Designing an antibody Fv against a Sphingomonas DUF1963 protein

The binder covers a surface of helices, strands and loops, where acidic side chains lie among aromatic and aliphatic ones. The target is a DUF1963 domain-containing protein from an unclassified Sphingomonas, possibly just one domain of it. All structures and binding effects here are computed, and none is measured.

Target: MLSIRDTPALHRALNTALPPDLRNLLIRRSEQVTGQGDYDFADLAHFIVIEPDDTVPALEREAGVPLTTDPCFEFIERHPGGWLEAVMILSDDGFGLAFFLPDDALDPQLRSLFD

Starting Fv: VH: QVQLTESGPGLVAPSQSLSITCTVSGFSLTDKGVHWVRQPPGKGLEWLVVILKNGKEFYNSALKSRLSISKDNSKSQVFLKMNSLQTDDTAMYYCARGSTMDYWGQGTTLTVSS VL: DIELTQSPATLSVTPGDSVSLSCRASQSVSKVLHWYQQKSHESPRLLIKYAKQLESGIPSRFSGSGSGTDFTLSINSVETEDFGMYFCQQNLGLPPTFGGGTKLEIK

Computed backbone of the complex, before any changes:
């Protein structure tokens, strides 16, 4: 998984070989969340990119929330390139935990948590 | 029952400062942030500022030099200050709860006039 | 800033008509779009959160749809208490922004 908690982590993720549609999505969302960099990413969001070999326990540990017993995404959106964005709002202040995952390249049990 | 109530001076002269208070009940300021939003007469809504539950503050960049926000969690009060008032600051001023603004106060009118 | 454009500016209808109000964002806001009603001399009231989620206490004749840039508020069988202003608001990007509103008025 790629876990993005702050601007340095975002830059490290973007320095990897990302699929172009995922790269564009991460850039667009981070710019929106931070007001084109006017605000600190760490105060506003946590992005997790799910990879095919990720496990539910590892994702739950990194996210700090359960995914199997009480998963409540505020919304799930499909994006170009077969990418799914699933968002939990962790506070009434609007702090967002966003999962980005391939729609069709994950283990079916893991993928079904995002239905 | 969640309630927000704004209180302010009503009428002020140009170049003076506005101070308005949002008093909340039915929730804690340590659990929810509060936004300030204004509405000029007959016009739309303009977001001004938020203070989050953890005390972080985010300002409308066009107004940031004239705005400040603070709160007193123990008194359930949020304070908005705006300096260098002009006639186009005449509006209804609302406080609203959380990122969805699920509860709003009744608003307080500010008139900036000579 | 993310601009929200609401259309039409005014809808004139007879009670019992069904209507749709449009909100368009200048860039994708995912589903982080909320709808508010404001009656004359009243504060805004949250109707729909996150594009589609009906707020508790709001009548089921209200519904929301859309994602990304194009959003719709629908009212099935408008009632006399529904006349007033309707605003959309996005809070995906900072600053939060509001649309200019749609006035729903009696024909």
């Amino acid at each position: 998984m790629l876990s993005i908690r702050d601007t340095p982590a975002l830059h490290r993720a973007l320095n990897t070989a990302l699929p172009p549609d995922l790269r564009n999505l991460l850039i667009r969302r981070s710019e929106q969340v931070t007001g084109q960099g006017d605000y600190d990413f760490a105060d506003l969001a946590h992005f997790i990119v799910i990879e095919p070999d990720d496990t539910v326990p590892a994702l739950e540990r990194e996210a700090g929330v359960p995914l199997t017993t009480d998963p409540c995404f505020e919304f799930i959106e499909r994006h170009p390139g077969g990418w799914l964005e699933a968002v939990m709002i962790l506070s009434d202040d609007g702090f967002g935990l966003a999962f980005f995952l391939p729609d069709d390249a994950l283990d079916p049990q893991l993928r079904s948590l995002f239905d | 029952q969640v309630q927000l109530t704004e209180s302010g001076p009503g009428l002020v002269a140009p170049s003076q400062s506005l101070s308005i208070t949002c008093t909340v009940s039915g929730f804690s300021l340590t659990d929810k942030g509060v936004h300030w939003v204004r509405q000029p007469p007959g016009k739309g809504l303009e977001w001004l500022v938020v203070i989050l539950k953890n005390g972080k503050e985010f300002y409308n960049s066009a107004l940031k030099s004239r705005l400040s926000i603070s709160k007193d969690n123990s008194k359930s009060q949020v304070f908005l200050k705006m300096n260098s008032l002009q006639t186009d600051d005449t509006a209804m001023y609302y406080c609203a709860r959380g990122s969805t603004m699920d509860y709003w106060g009744q608003g307080t009118t500010l008139t900036v006039s000579s | 800033d993310i601009e929200l454009t609401q259309s039409p500016a005014t809808l004139s209808v007879t009670p019992g008509d069904s209507v749709s109000l449009s909100c368009r964002a200048s860039q994708s806001v995912s589903k982080v779009l909320h709808w508010y009603q404001q009656k004359s001399h009243e504060s805004p009231r949250l109707l729909i959160k996150y594009a589609k989620q009906l707020e508790s206490g709001i009548p089921s004749r209200f519904s929301g749809s859309g994602s990304g840039t194009d959003f719709t508020l629908s009212i099935n069988s408008v009632e006399t208490e529904d006349f007033g202003m309707y605003f959309c608001q996005q809070n995906l990007g900072l600053p939060p922004t509001f649309g200019g509103g749609t006035k729903l008025e009696i024909k």

H: and L: mark the binder's heavy and light chains, and unprefixed residues are the target's. Numbering is sequential along each chain. Each mutant is built on and compared with the reference, the best design so far.

1. What does H:S99→H do in CDR-H3? Prediction: affinity increases. Histidine loses serine's side-chain hydrogen bond to the D92 backbone but keeps the backbone-to-backbone bond, and rests against G94 as well as D93. The ring's wider coverage of this loop probably outweighs the loss. This mutant becomes the reference.

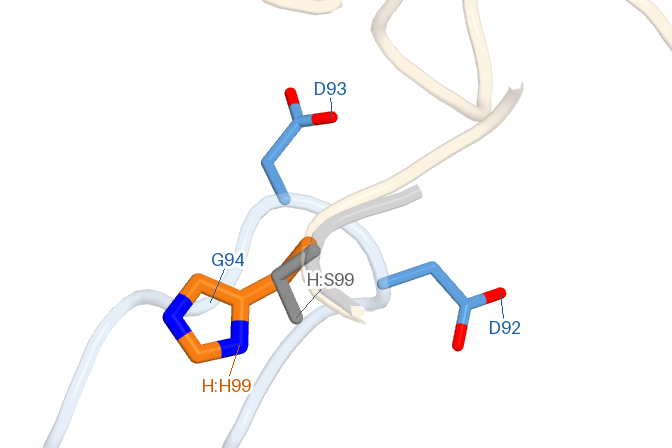
H:S99→H beside D92, D93 and G94, with the old side chain gray, the new one orange and the target blue. These views use one predicted model apiece and draw its polar contacts as dashes; a bond that most other predictions lack is treated as absent in the text.

2. What about H:H99→K, L:K31→E and L:Q53→K together? Prediction: affinity is essentially unchanged. H:K99 reaches I89 and L:K53 forms a salt bridge with E74, while L:E31 lacks the old hydrogen bond to the I76 backbone. Gains and losses may cancel, and the reference stays.

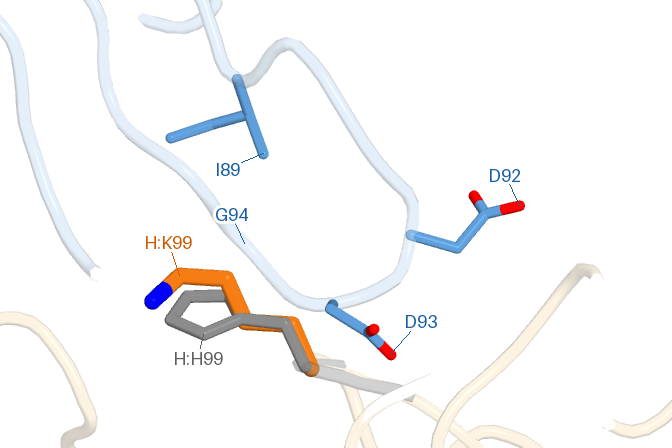
H:H99→K with I89, D92, D93 and G94.

3. How does H:L52→Y fare in CDR-H2? Prediction: the effect is neutral. Leucine touches D93, and tyrosine adds L44, but that extra contact is apparently too little to matter. The change is not kept.

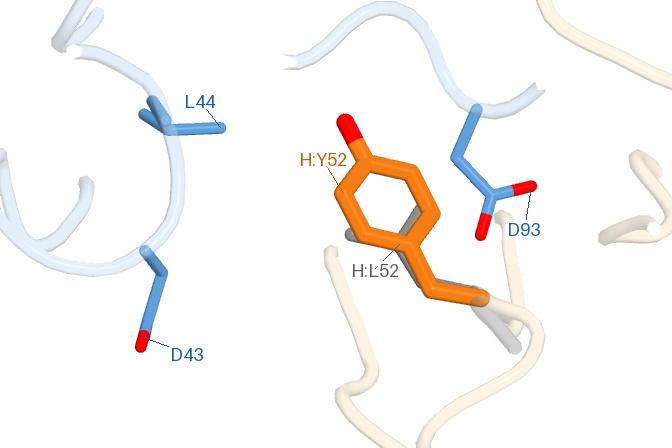
H:L52→Y with D43, L44 and D93.

4. What follows from H:G33→F, H:K56→P and L:L92→R? Prediction: affinity decreases sharply. In the reference, the H:G33 backbone bonds to D93, H:K56 pairs with D43 and L:L92 lies against R29. The mutant cannot be placed reliably, so its contacts are unknown. Crowding near D93, a lost salt bridge and repulsion from R29 are all plausible causes. It is discarded.

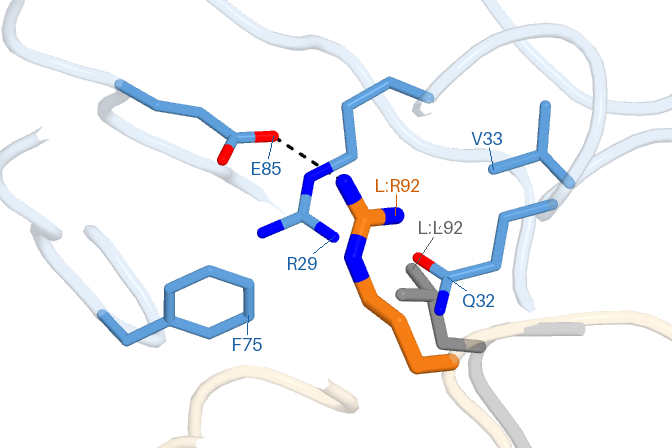
L:L92→R with R29, Q32, V33, F75 and E85.

5. And H:G33→D with H:Y59→Q? Prediction: the effect is negative. The original residues make backbone hydrogen bonds to D93 and Y39, respectively, and the mutant's binding mode is uncertain. A carboxylate beside D93 could be repelled, though neither change is tested alone. The reference stands.

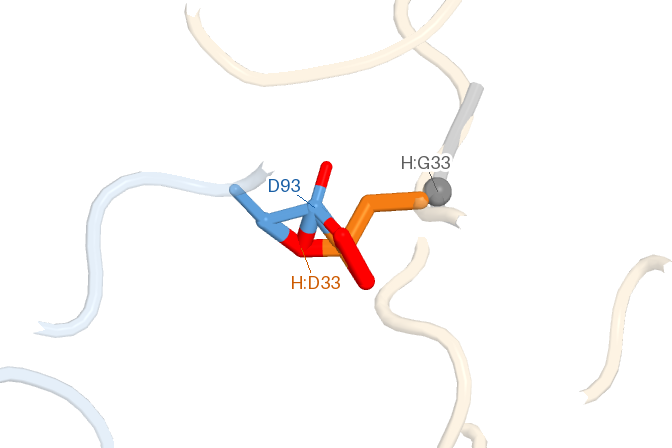
H:G33→D beside D93.

6. What happens with H:L52→W and L:K31→Q? Prediction: affinity increases. Where leucine meets only D93, tryptophan also covers L44, G94 and F95. In CDR-L1, glutamine stays against F75 but loses the bond to the I76 backbone, and L:Q53 loses its bond to the E74 backbone. The indole's broad nonpolar contact is the likelier source of the gain, though it is not isolated. Both changes enter the reference.

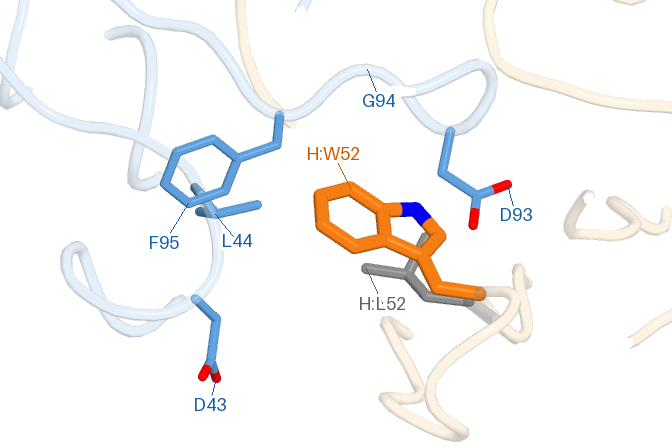
H:L52→W with D43, L44, D93, G94 and F95.

7. Does H:Y59→D matter? Prediction: affinity holds steady. This CDR-H2 residue bonds to Y39 through its backbone, which aspartate does just as tyrosine does. That probably explains the tolerance. The reference keeps tyrosine.

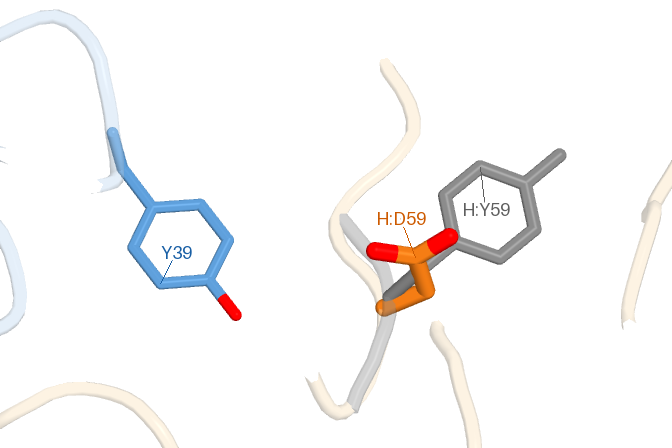
H:Y59→D beside Y39.

8. What comes of H:F58→G and L:S30→K? Prediction: the effect is strongly negative, with no dependable model of the complex. Glycine removes a ring that lies against Y39, D43 and L44. Lysine replaces a small residue that touches F75 and bonds to E77, and may bring positive charge too near R29. Either could be responsible, and neither is kept.

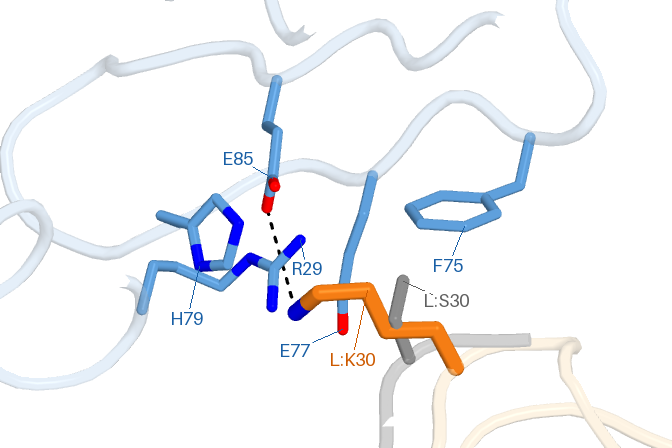
L:S30→K with R29, F75, E77, H79 and E85.

9. How do H:F58→E and L:Y50→F fare? Prediction: a large decrease in affinity follows. Glutamate still touches Y39 but gives up L44 and puts negative charge near D43. H:W52 also loses F95, and H:H99 its packing on D93. In CDR-L2, phenylalanine keeps tyrosine's contacts with E74 and I89, so suspicion falls mainly on H:E58. The mutant is dropped.

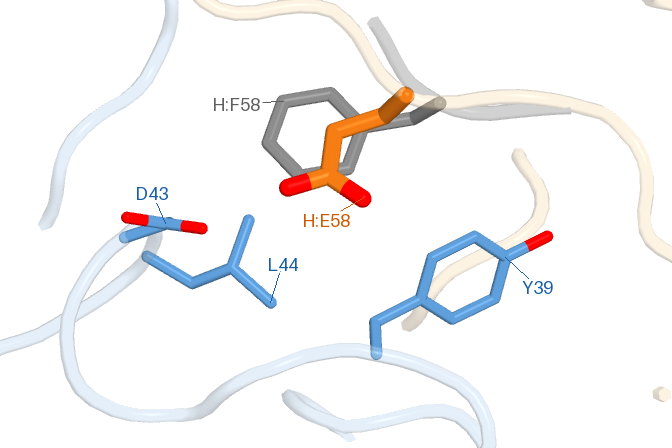
H:F58→E with Y39, D43 and L44.

10. What does H:K32→R do in CDR-H1? Prediction: there is no appreciable effect. Arginine preserves lysine's contact and salt bridge with D92, so the two seem interchangeable. Elsewhere, H:W52 gains a hydrogen bond to the D93 backbone and L:Q53 loses one to E74. Lysine stays.

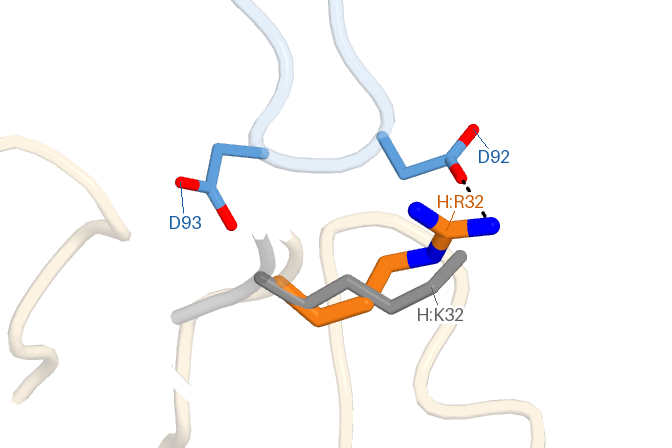
H:K32→R with D92 and D93.

11. What about L:S30→D, L:Q53→K and L:G93→S? Prediction: affinity increases greatly. L:D30 trades serine's hydrogen bond to E77 for a salt bridge with R29, despite lying near the acidic E77 and E85. L:K53 turns a hydrogen bond with E74 into a salt bridge and also bonds to its backbone. L:S93 bonds to the backbone of Q32, a residue glycine only grazes. The two charge pairs plausibly drive the gain, although L:K53 also appears in the neutral mutant 2. All three changes are carried forward.

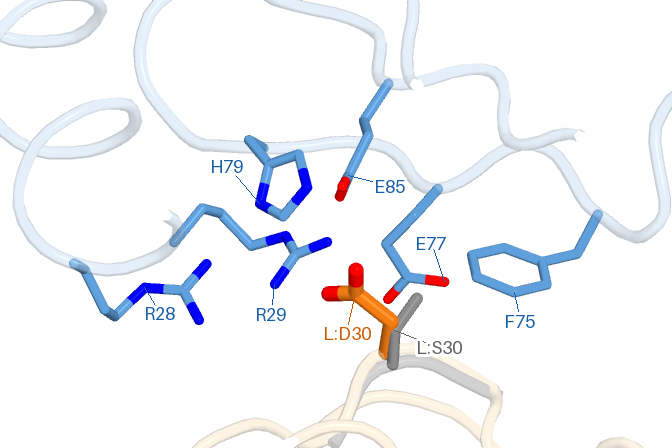
L:S30→D with R28, R29, F75, E77, H79 and E85.

12. What results from H:D31→K and L:P96→A? Prediction: the effect is strongly negative. H:31 only brushes D92 before and after, and L:96 in CDR-L3 has no persistent target contact. L:D30 slips off E77 and L:L92 off R29, but the changed residues' own contacts do not explain the result. The reference is retained.

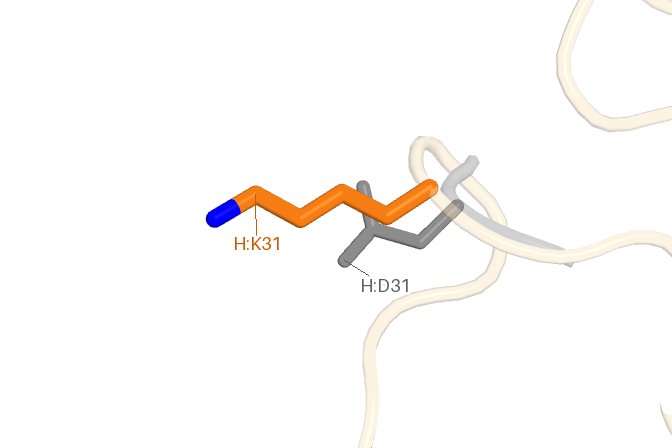
H:D31→K, with no target residue near enough to draw.

13. And H:D31→K paired with H:K32→N? Prediction: affinity stays about level. H:31 remains peripheral, while asparagine loses the D92 salt bridge and only skims D92 and D93. That bridge may be dispensable, or the positive charge moved next door may compensate. Neither change is adopted.

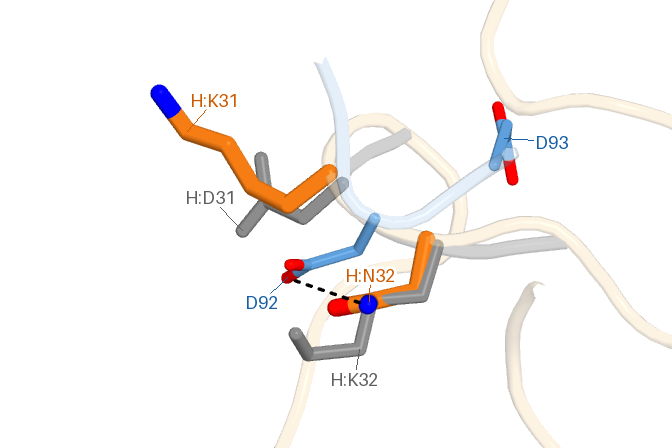
H:K32→N and H:D31→K with D92 and D93.

14. What do H:W52→F and L:Q31→K do? Prediction: affinity decreases steeply. The smaller ring keeps L44 and D93 but misses F95, and H:F58 loses L44. Lysine replaces glutamine's hydrogen bonds to E77 and the I76 backbone with an E77 salt bridge. Poorer nonpolar packing is a likely cause, though the lysine may share the blame. The reference does not change.

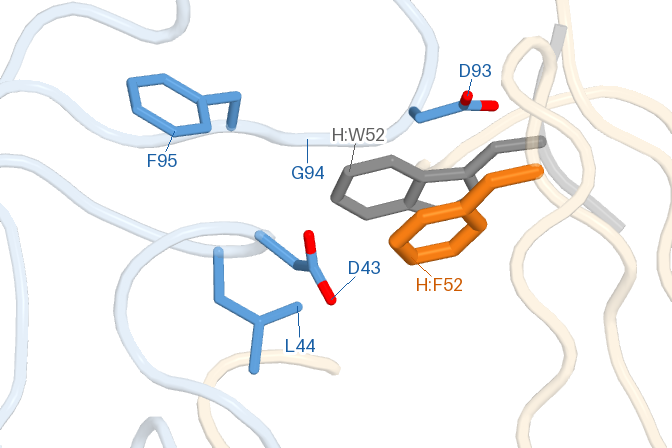
H:W52→F with D43, L44, D93, G94 and F95.

15. How do H:K32→N, H:W52→F and H:H99→Y combine? Prediction: their effect is negative. The D92 salt bridge and the F95 contact disappear, as does the bond from L:S93 to Q32. H:Y99 keeps histidine's contacts and adds I89. Two weaker mutants now share H:F52, which suggests, without proving, that tryptophan's reach matters. These changes are set aside.

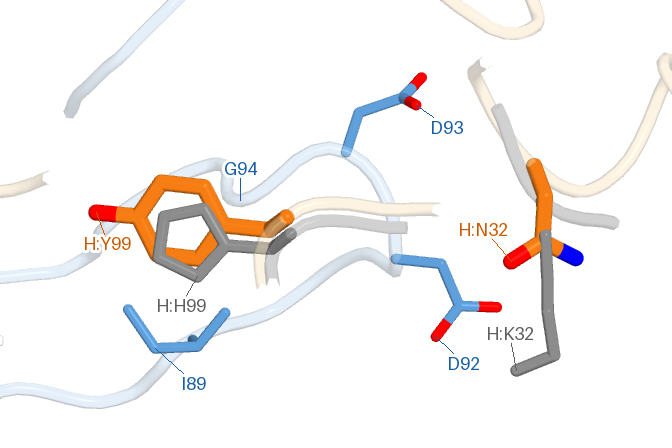
H:H99→Y and H:K32→N with I89, D92, D93 and G94.

16. What happens with L:S93→G and L:P96→A in CDR-L3? Prediction: the effect is positive. Glycine gives up serine's bond to Q32, and alanine, like proline, makes no lasting target contact. However, framework residue L:I2 now meets Q32, and the L:S28 backbone bonds to R29. A more flexible loop may let the light chain settle against this helix. L:A96 also occurs in the much weaker mutant 12, so its effect seems to depend on context. This mutant becomes the reference.

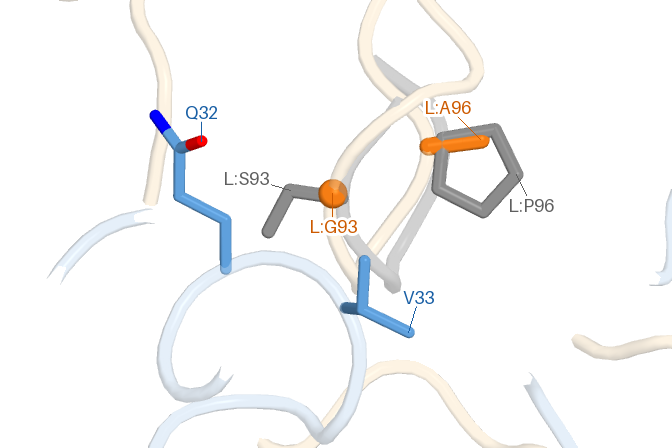
L:S93→G and L:P96→A with Q32 and V33.

Mutant 16 is the best design overall, with a confidently modelled interface and much higher predicted affinity than the start. It carries H:L52→W, H:S99→H, L:S30→D, L:K31→Q, L:Q53→K and L:P96→A.

Final Fv: VH: QVQLTESGPGLVAPSQSLSITCTVSGFSLTDKGVHWVRQPPGKGLEWLVVIWKNGKEFYNSALKSRLSISKDNSKSQVFLKMNSLQTDDTAMYYCARGHTMDYWGQGTTLTVSS VL: DIELTQSPATLSVTPGDSVSLSCRASQSVDQVLHWYQQKSHESPRLLIKYAKKLESGIPSRFSGSGSGTDFTLSINSVETEDFGMYFCQQNLGLPATFGGGTKLEIK

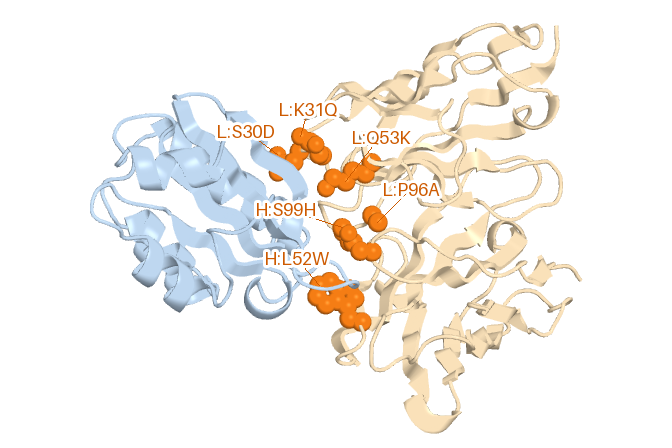
The final complex, with the target pale blue, the binder pale orange and side chains that differ from the start as orange spheres.

What does this target want from a binder? The predictions favor aromatic cover for its nonpolar patch: tryptophan at H:52 spanning L44 and F95, and phenylalanine at H:58 against Y39 and L44. They favor histidine over serine at H:99, along D92 to G94. On the light chain, they favor aspartate at L:30 facing R29 and lysine at L:53 facing E74, with glutamine at L:31 against F75 and E77. Most of these preferences are inferred from combined changes.

The best design also keeps H:K56 paired with D43, glycine at H:33 beside D93, and leucine at L:92 against R29. H:32 accepts lysine or arginine opposite D92, and H:59, which binds through its backbone, accepts tyrosine or aspartate. The predictions argue against shrinking the rings at H:52 or H:58, adding bulk or negative charge at H:33, putting an acid at H:58 near D43, and placing positive side chains beside R29.